User: A phenylalanine in a loop marks this site on the Immunity MXAN-0049 protein domain-containing protein from Pseudomonadota. How does this 84-residue minibinder meet it?

Target: MQYYILRHESPEGSFIDGDVTFSPALPDYYQVGKDIIRPGTRIGLVLDKRVKKLKADFFLTTCGAFFVSAAMKTVLEHLENDLLFLEADARYSSAQATENSYFLIHARHKMACFDYLNSEYAGKPMVLAKLANGTLAADYKARGIKKLRLQVREGTAPDFFFVDHIVWIDPLISETVVNAAISRKLRLNVEKISQEPL

Starting binder: SWKLSWIDTLKAFERTAQDLGIKSVEAEEEFLLFLVDFKEQGNGKVTLEEAKKYMEQNEVIKKFPELVKESAKAIEKALEEQRQ

Backbone model:
Amino acid sequence: MQYYILRHESPEGSFIDGDVTFSPALPDYYQVGKDIIRPGTRIGLVLDKRVKKLKADFFLTTCGAFFVSAAMKTVLEHLENDLLFLEADARYSSAQATENSYFLIHARHKMACFDYLNSEYAGKPMVLAKLANGTLAADYKARGIKKLRLQVREGTAPDFFFVDHIVWIDPLISETVVNAAISRKLRLNVEKISQEPL
Amino acid sequence: SWKLSWIDTLKAFERTAQDLGIKSVEAEEEFLLFLVDFKEQGNGKVTLEEAKKYMEQNEVIKKFPELVKESAKAIEKALEEQRQ
């Protein structure tokens, strides 16, 4: 199975400036990969006045929450994933509703599939030495990743997921998601994972 | 004791890049990664010194000296407004 990084950059910019509210309120700020949102939670999204025409199918807000259009949700909800989709009351600063319907996508867990041997990242020799002698802290996160490689058993990875134990922003998606998005003419910013040799 | 939330720090950087017309996806990614890493290690707040040091030392961001300078000013201004 070929995997791709789903980049958050959109034609509207690297981030979408907006304030996200949760009802009921979260105990702390929002984080991907934590079991902190109940399925019935109401989501508000108020875009900054600089955002005039939101057309993206996938984007990252300045609060660290990811959103998808209704069309992109349709692609994802029929595939294997552990995601919550929460419809947002999404509005421009004028209080006018956005043209597209948007959903916060929330992953309750991250997948422990970072390939320490074949990835390129800061401090790799030290990390490998500590893995070999069992002294790497359980909460250690690899950072400075220049090349992301995955250690995924065939048939065990979802079609949309975040990688655990790394400092990284974007989710990973399967070729199935990419093909479905292309067939619906969605414009995703994707980067193929370098799994060569070929 | 003067720290800015990572959200407000990111907004200061992003708005500064936008105002300067700098569209370096790589620089924005590096700054976001700094804040994500810092958030996961701590309480989600950043000092001006921490942000400035990172921007000045990062191989990608330091290539935009006006962005570094103006972002530091924006963060400092946001910190002053928070104290009121």

Reply: That residue is target F15, and binder L10, E14 and L32 gather around it. The binder's first helix also faces target T62, C63 and a charged patch, while its second runs past the hydrophobic V167, W168 and I169 of a target loop. All structures and effects here are predicted, with no input from binding measurements. Each variant is made from the incumbent, the best design so far, and compared with it.

User: Does V36K weaken or strengthen the binder's grip on the target?

Reply: It greatly weakens the predicted grip. Binder V36, on helix 2, only grazes target V167, and with lysine there is no reliable bound arrangement. A long, charged side chain probably fits poorly beside this hydrophobic loop.

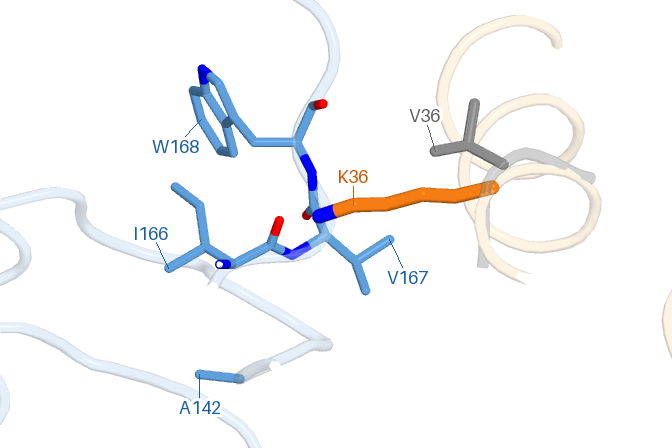
V36K is overlaid on the earlier pose, with the old side chain gray, the new one orange, and target A142, I166, V167 and W168 blue. In every panel, a dashed line is a polar contact in that particular model; the discussion ignores those that don't recur across predictions.

User: Relative to the incumbent, is the D19F variant a tighter or a looser binder?

Reply: Much looser, by prediction. Binder D19, on helix 1, forms a salt bridge with target R50. Phenylalanine has no charge to offer that arginine, which may be why the variant cannot be placed with confidence.

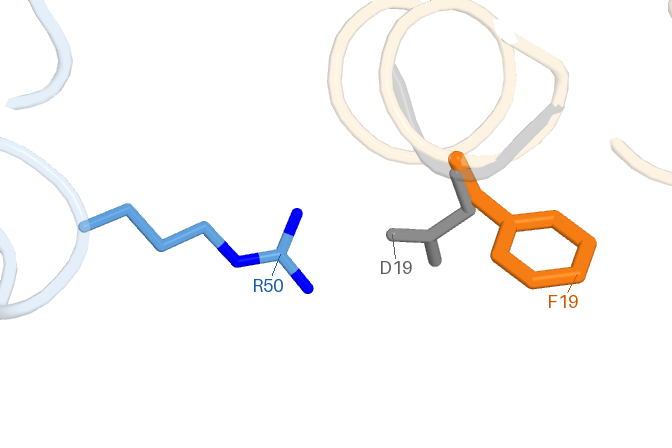
D19F is overlaid on the earlier pose beside target R50.

User: Is L10S expected to increase affinity?

Reply: No, a large decrease is expected. Binder L10, on helix 1, rests against target F15 and T62, whereas the serine variant has no dependable pose. A small polar side chain presumably leaves the aromatic ring poorly covered.

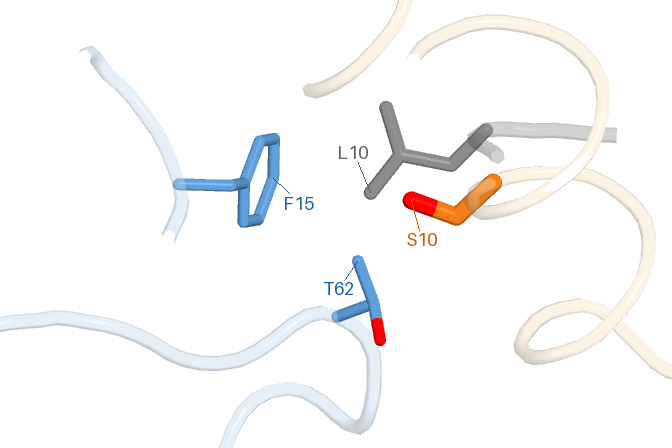
L10S is shown with target F15 and T62.

User: Describe how the L33V variant binds compared with the incumbent.

Reply: It is predicted to bind far more weakly. Binder L33 reaches from helix 2 to target V167, W168 and I169, and no convincing complex emerges with valine. Although still hydrophobic, valine is shorter and less suited to a helix, so reach and shape may both matter.

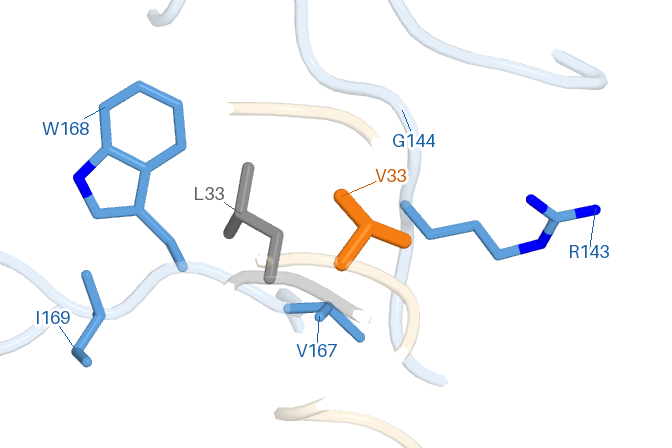
L33V appears with target R143, G144, V167, W168 and I169.

User: Indicate whether K11F raises, lowers or preserves binding.

Reply: It lowers predicted binding sharply. Binder K11, on helix 1, pairs with the target's D17 and D19 and leans on its T62. The variant's placement is uncertain, plausibly because a neutral ring cannot balance those acidic side chains.

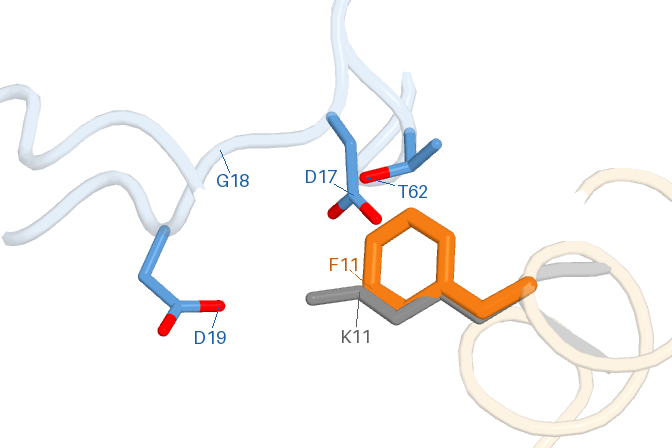
K11F is overlaid on the earlier pose near target D17, G18, D19 and T62.

User: Would you expect G44V to destabilise the complex?

Reply: No, the complex is predicted to be more stable, and this variant becomes the incumbent. In a binder loop, G44 scarcely reaches target Y29, while valine settles against it. Binder E40 also gains a salt bridge to target K110. Giving the tyrosine a side chain to meet may help, as may that added charge pairing.

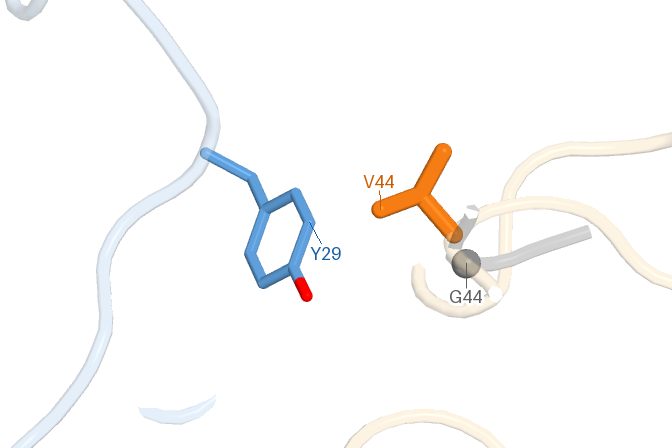
G44V is shown beside target Y29.

User: Does R15K/V25N weaken or strengthen the grip?

Reply: It severely weakens the modelled grip. On helix 1, binder R15 forms salt bridges with target D17 and D48 and lies against target R50. On helix 2, binder V25 touches target E9. The double variant has no trustworthy pose. Lysine keeps the charge but lacks arginine's broad hydrogen-bonding tip, and asparagine makes a nonpolar contact polar, so either or both could be responsible.

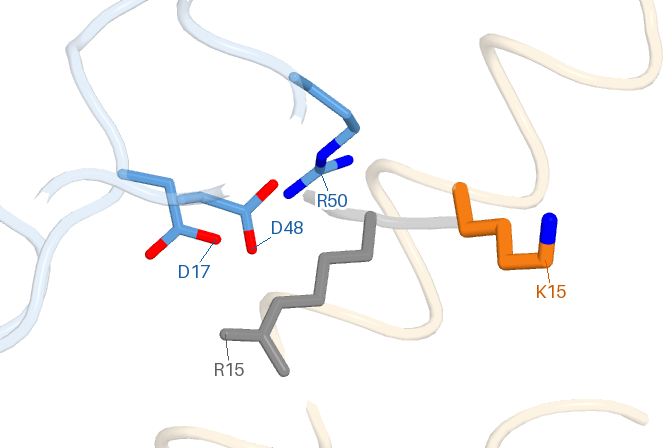
The R15K mutation is shown with target D17, D48 and R50.

User: Is the L10F variant tighter or looser than the incumbent?

Reply: Neither, as predicted affinity is about the same, so leucine stays. Binder F10 meets target F15 and T62 just as L10 does, and binder E28 picks up contact with target F15. Taken with the serine result, this suggests the position needs hydrophobic bulk but gains little from a ring.

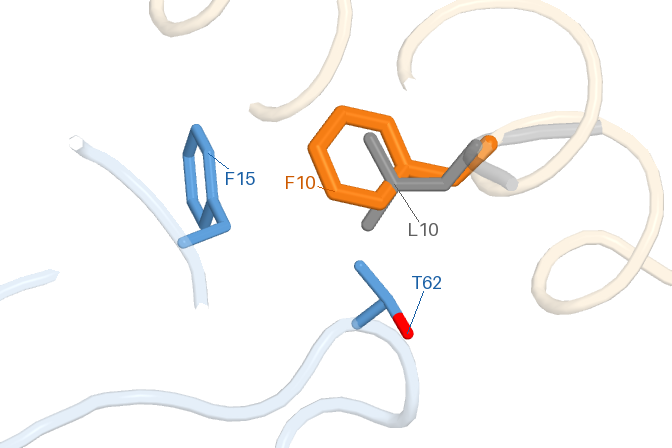
L10F appears with target F15 and T62.

User: Is R15E expected to increase affinity?

Reply: No, a steep decrease is expected, and the binding geometry becomes uncertain. Where binder R15 pairs with target D17 and D48, glutamate would bring a negative charge toward them. Attraction probably turns into repulsion.

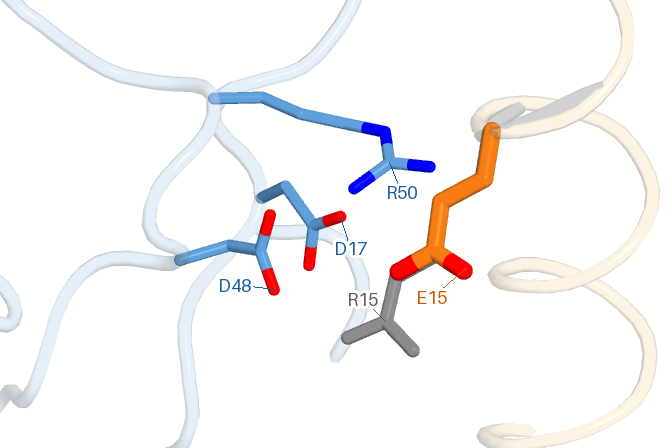
R15E is overlaid on the earlier pose near target D17, D48 and R50.

User: How does the D37E variant bind compared with the incumbent?

Reply: Far more weakly, in the prediction. Binder D37, on helix 2, makes a salt bridge with target R143 and fits against both it and target V167. Glutamate keeps the charge yet yields no reliable complex, suggesting that even one extra methylene spoils the fit.

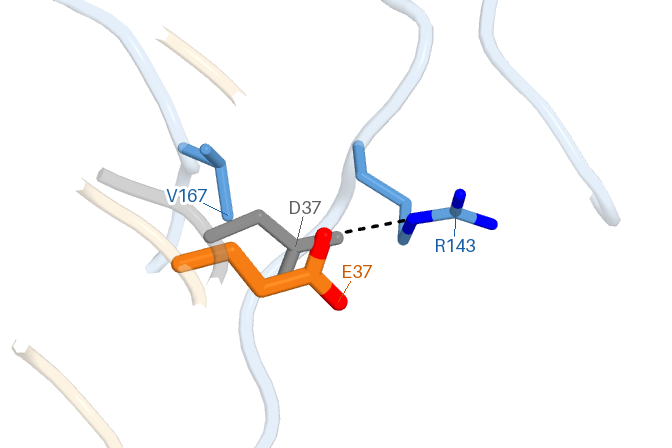
D37E is shown with target R143 and V167.

User: Does L32I/D37Y raise, lower or preserve binding?

Reply: It greatly lowers computed binding, leaving no well-defined pose. Binder L32, on helix 2, spans target F15 and I169, and isoleucine's different branching could disturb that fit. Tyrosine at binder position 37 adds bulk and removes the charge that pairs with target R143. The effects cannot be separated here.

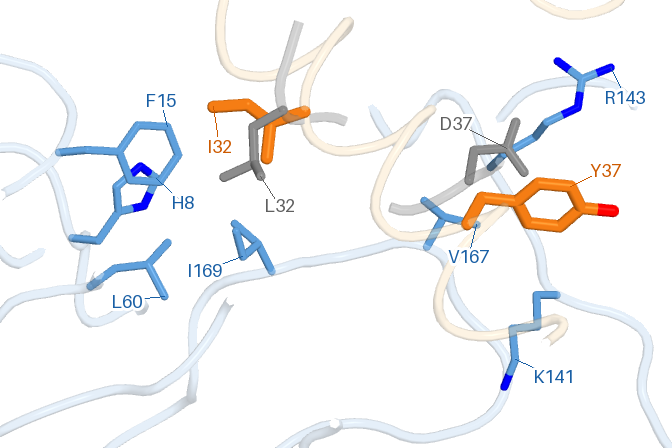
L32I/D37Y appears among target residues including F15, R143, V167 and I169.

User: Would you expect D37A to destabilise the complex?

Reply: Yes, strong destabilisation is predicted. Alanine cannot keep the salt bridge from binder D37 to target R143, and the variant has no credible placement. Alongside the glutamate result, this implies that both aspartate's charge and its length matter.

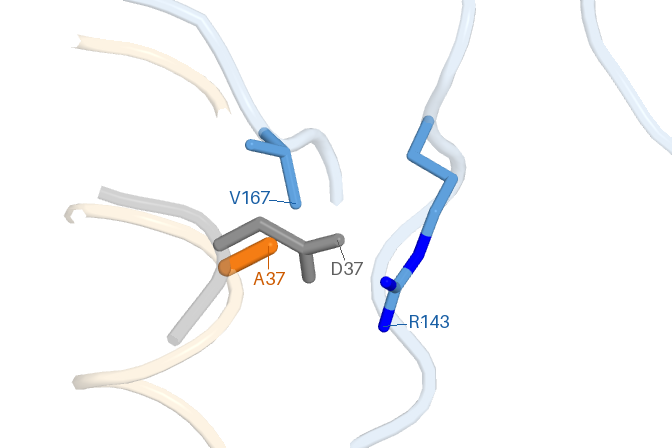
D37A is shown beside target R143 and V167.

User: Does N43F weaken or strengthen the grip?

Reply: It weakens the predicted grip drastically. Binder N43 sits in a loop without lasting contact with the target, yet the phenylalanine variant cannot be positioned reliably. The contacts do not explain this result.

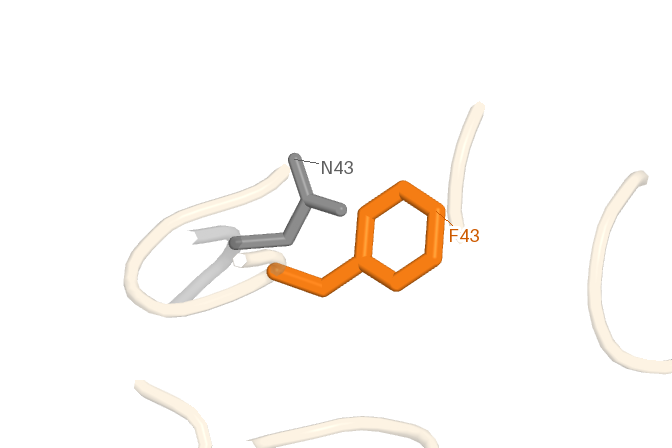
N43F is shown with no target residue near enough to draw.

User: Relative to the incumbent, is the D19E variant tighter or looser?

Reply: Looser, by prediction. The salt bridge from binder D19 to target R50 disappears, and glutamate finds no steady partner. Binder Q18 hydrogen-bonds to that arginine instead. Elsewhere, binder L32 loses contact with target F15, and binder E29 is no longer close to target D170. As at binder position 37, the shorter acid seems to place its charge better.

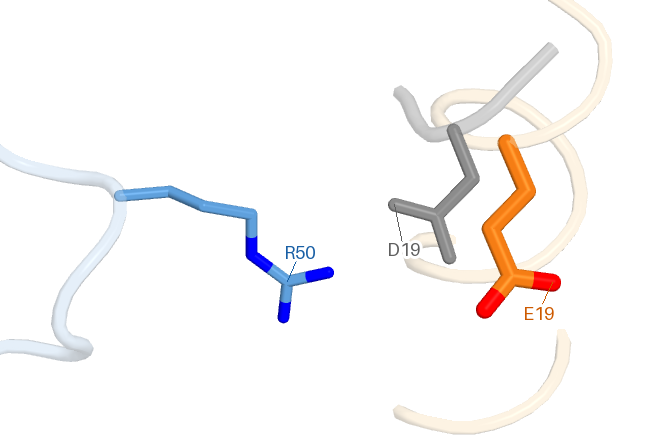
D19E is shown beside target R50.

User: Is E29R expected to increase affinity?

Reply: Yes, an increase is expected, and E29R joins G44V in the incumbent. Binder E29, on helix 2, touches target H8 and sits near the like charge of target D170. Arginine forms salt bridges with target E9 and D170 and lies along target I169. Matching those acids apparently outweighs both its closeness to the positive target R7 and the loss of contact between binder V44 and target Y29.

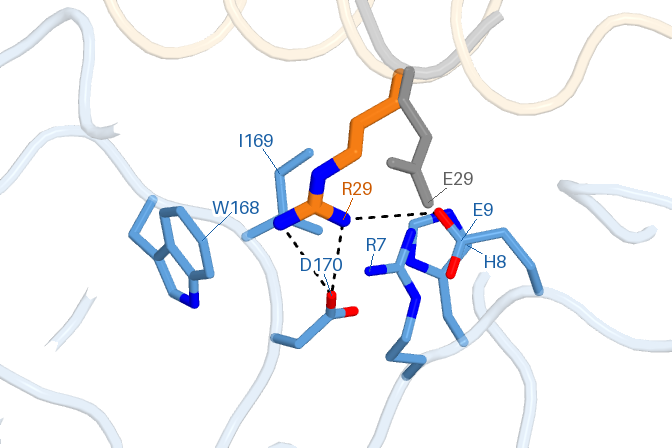
E29R appears with target R7, H8, E9, W168, I169 and D170.

User: Describe how the R29M/L32W variant binds compared with the incumbent.

Reply: Its modelled binding is much weaker, with no dependable arrangement on the target. Methionine gives up binder R29's salt bridges to target E9 and D170, while tryptophan may be too large for binder L32's place against target F15 and I169. Neither mutation appears alone, so their shares of the loss are unknown.

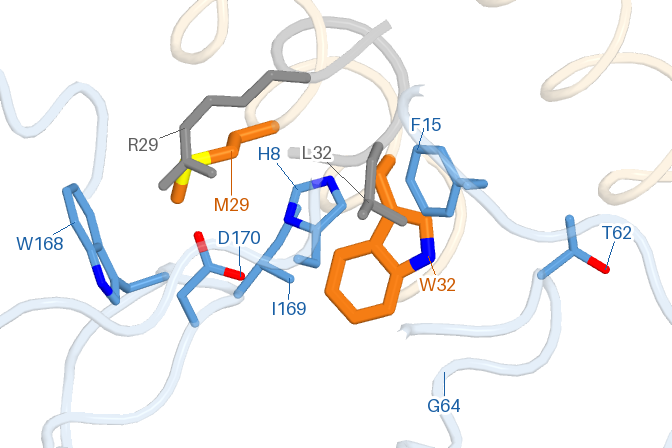
R29M/L32W is shown among target residues including H8, F15, W168, I169 and D170.

User: Indicate whether E14F raises, lowers or preserves binding.

Reply: It raises predicted binding and is carried forward. Binder E14, on helix 1, already touches target F15. Phenylalanine keeps that contact and extends to target D17 and T62. A ring is probably a better neighbour for the target's phenylalanine, and removing a negative charge near target D17 may also help.

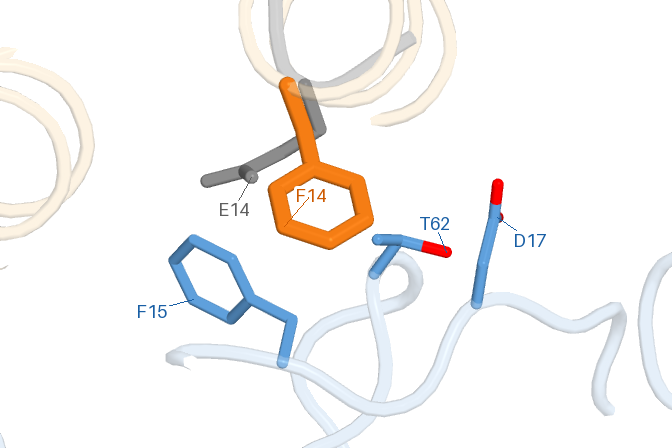
E14F is shown with target F15, D17 and T62.

User: Would you expect K39Q/V44N to destabilise the complex?

Reply: No, stabilisation is predicted, and both mutations are kept. In the preceding incumbent, binder K39 on helix 2 hydrogen-bonds to the backbone of target D28 and touches target Y30, while binder V44 rests on target D28. Now binder Q39 bonds to the backbone of target Y30 and meets target Q31. Binder N44 lies against target Y29, as do binder S5 and I7, although binder K11 loses a hydrogen bond to target T62. A closer fit around this target loop may explain the gain, but neither mutation can take the credit alone.

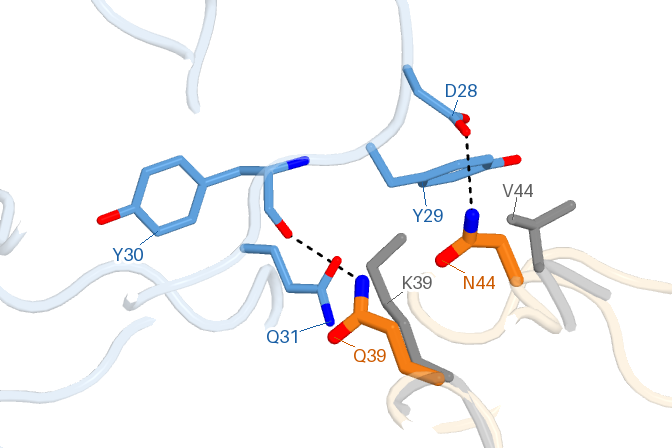
K39Q/V44N appears with target D28, Y29, Y30 and Q31.

User: Which design ranks best overall?

Reply: The one carrying E14F/E29R/K39Q/G44N relative to the start, with position 44 changing by way of valine. It is predicted to bind far better than the starting design, and its interface is modelled with confidence.

Its sequence: SWKLSWIDTLKAFFRTAQDLGIKSVEAEREFLLFLVDFQEQGNNKVTLEEAKKYMEQNEVIKKFPELVKESAKAIEKALEEQRQ

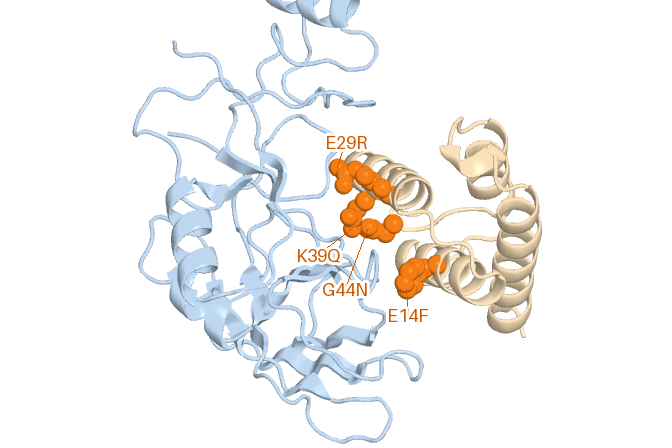
The whole final complex shows the target in pale blue and the binder in pale orange, with side chains that differ from the start as orange spheres.

User: What does this target want from a binder?

Reply: The predictions favor a hydrophobic centre over target F15 and the V167 to I169 loop. On the binder, that means leucine or phenylalanine at 10, phenylalanine at 14 and leucine at 33. Leucine also serves at 32, though its replacements come only in double variants.

Around that centre they favor matched charges: binder K11 and R15 facing the target's D17, D19 and D48 patch, and binder R29 facing target E9 and D170. Binder positions 19 and 37 do best with aspartate, opposite target R50 and R143 respectively. At the target's Y29 loop, the neutral amides of binder Q39 and N44 are favored as a pair.

The predictions argue against shrinking binder L10 or L33, removing or reversing the paired charges, and placing lysine at binder position 36 or phenylalanine at 43. Even lengthening either of those binder aspartates to glutamate costs predicted affinity, so a side chain here appears to need suitable reach as well as suitable charge.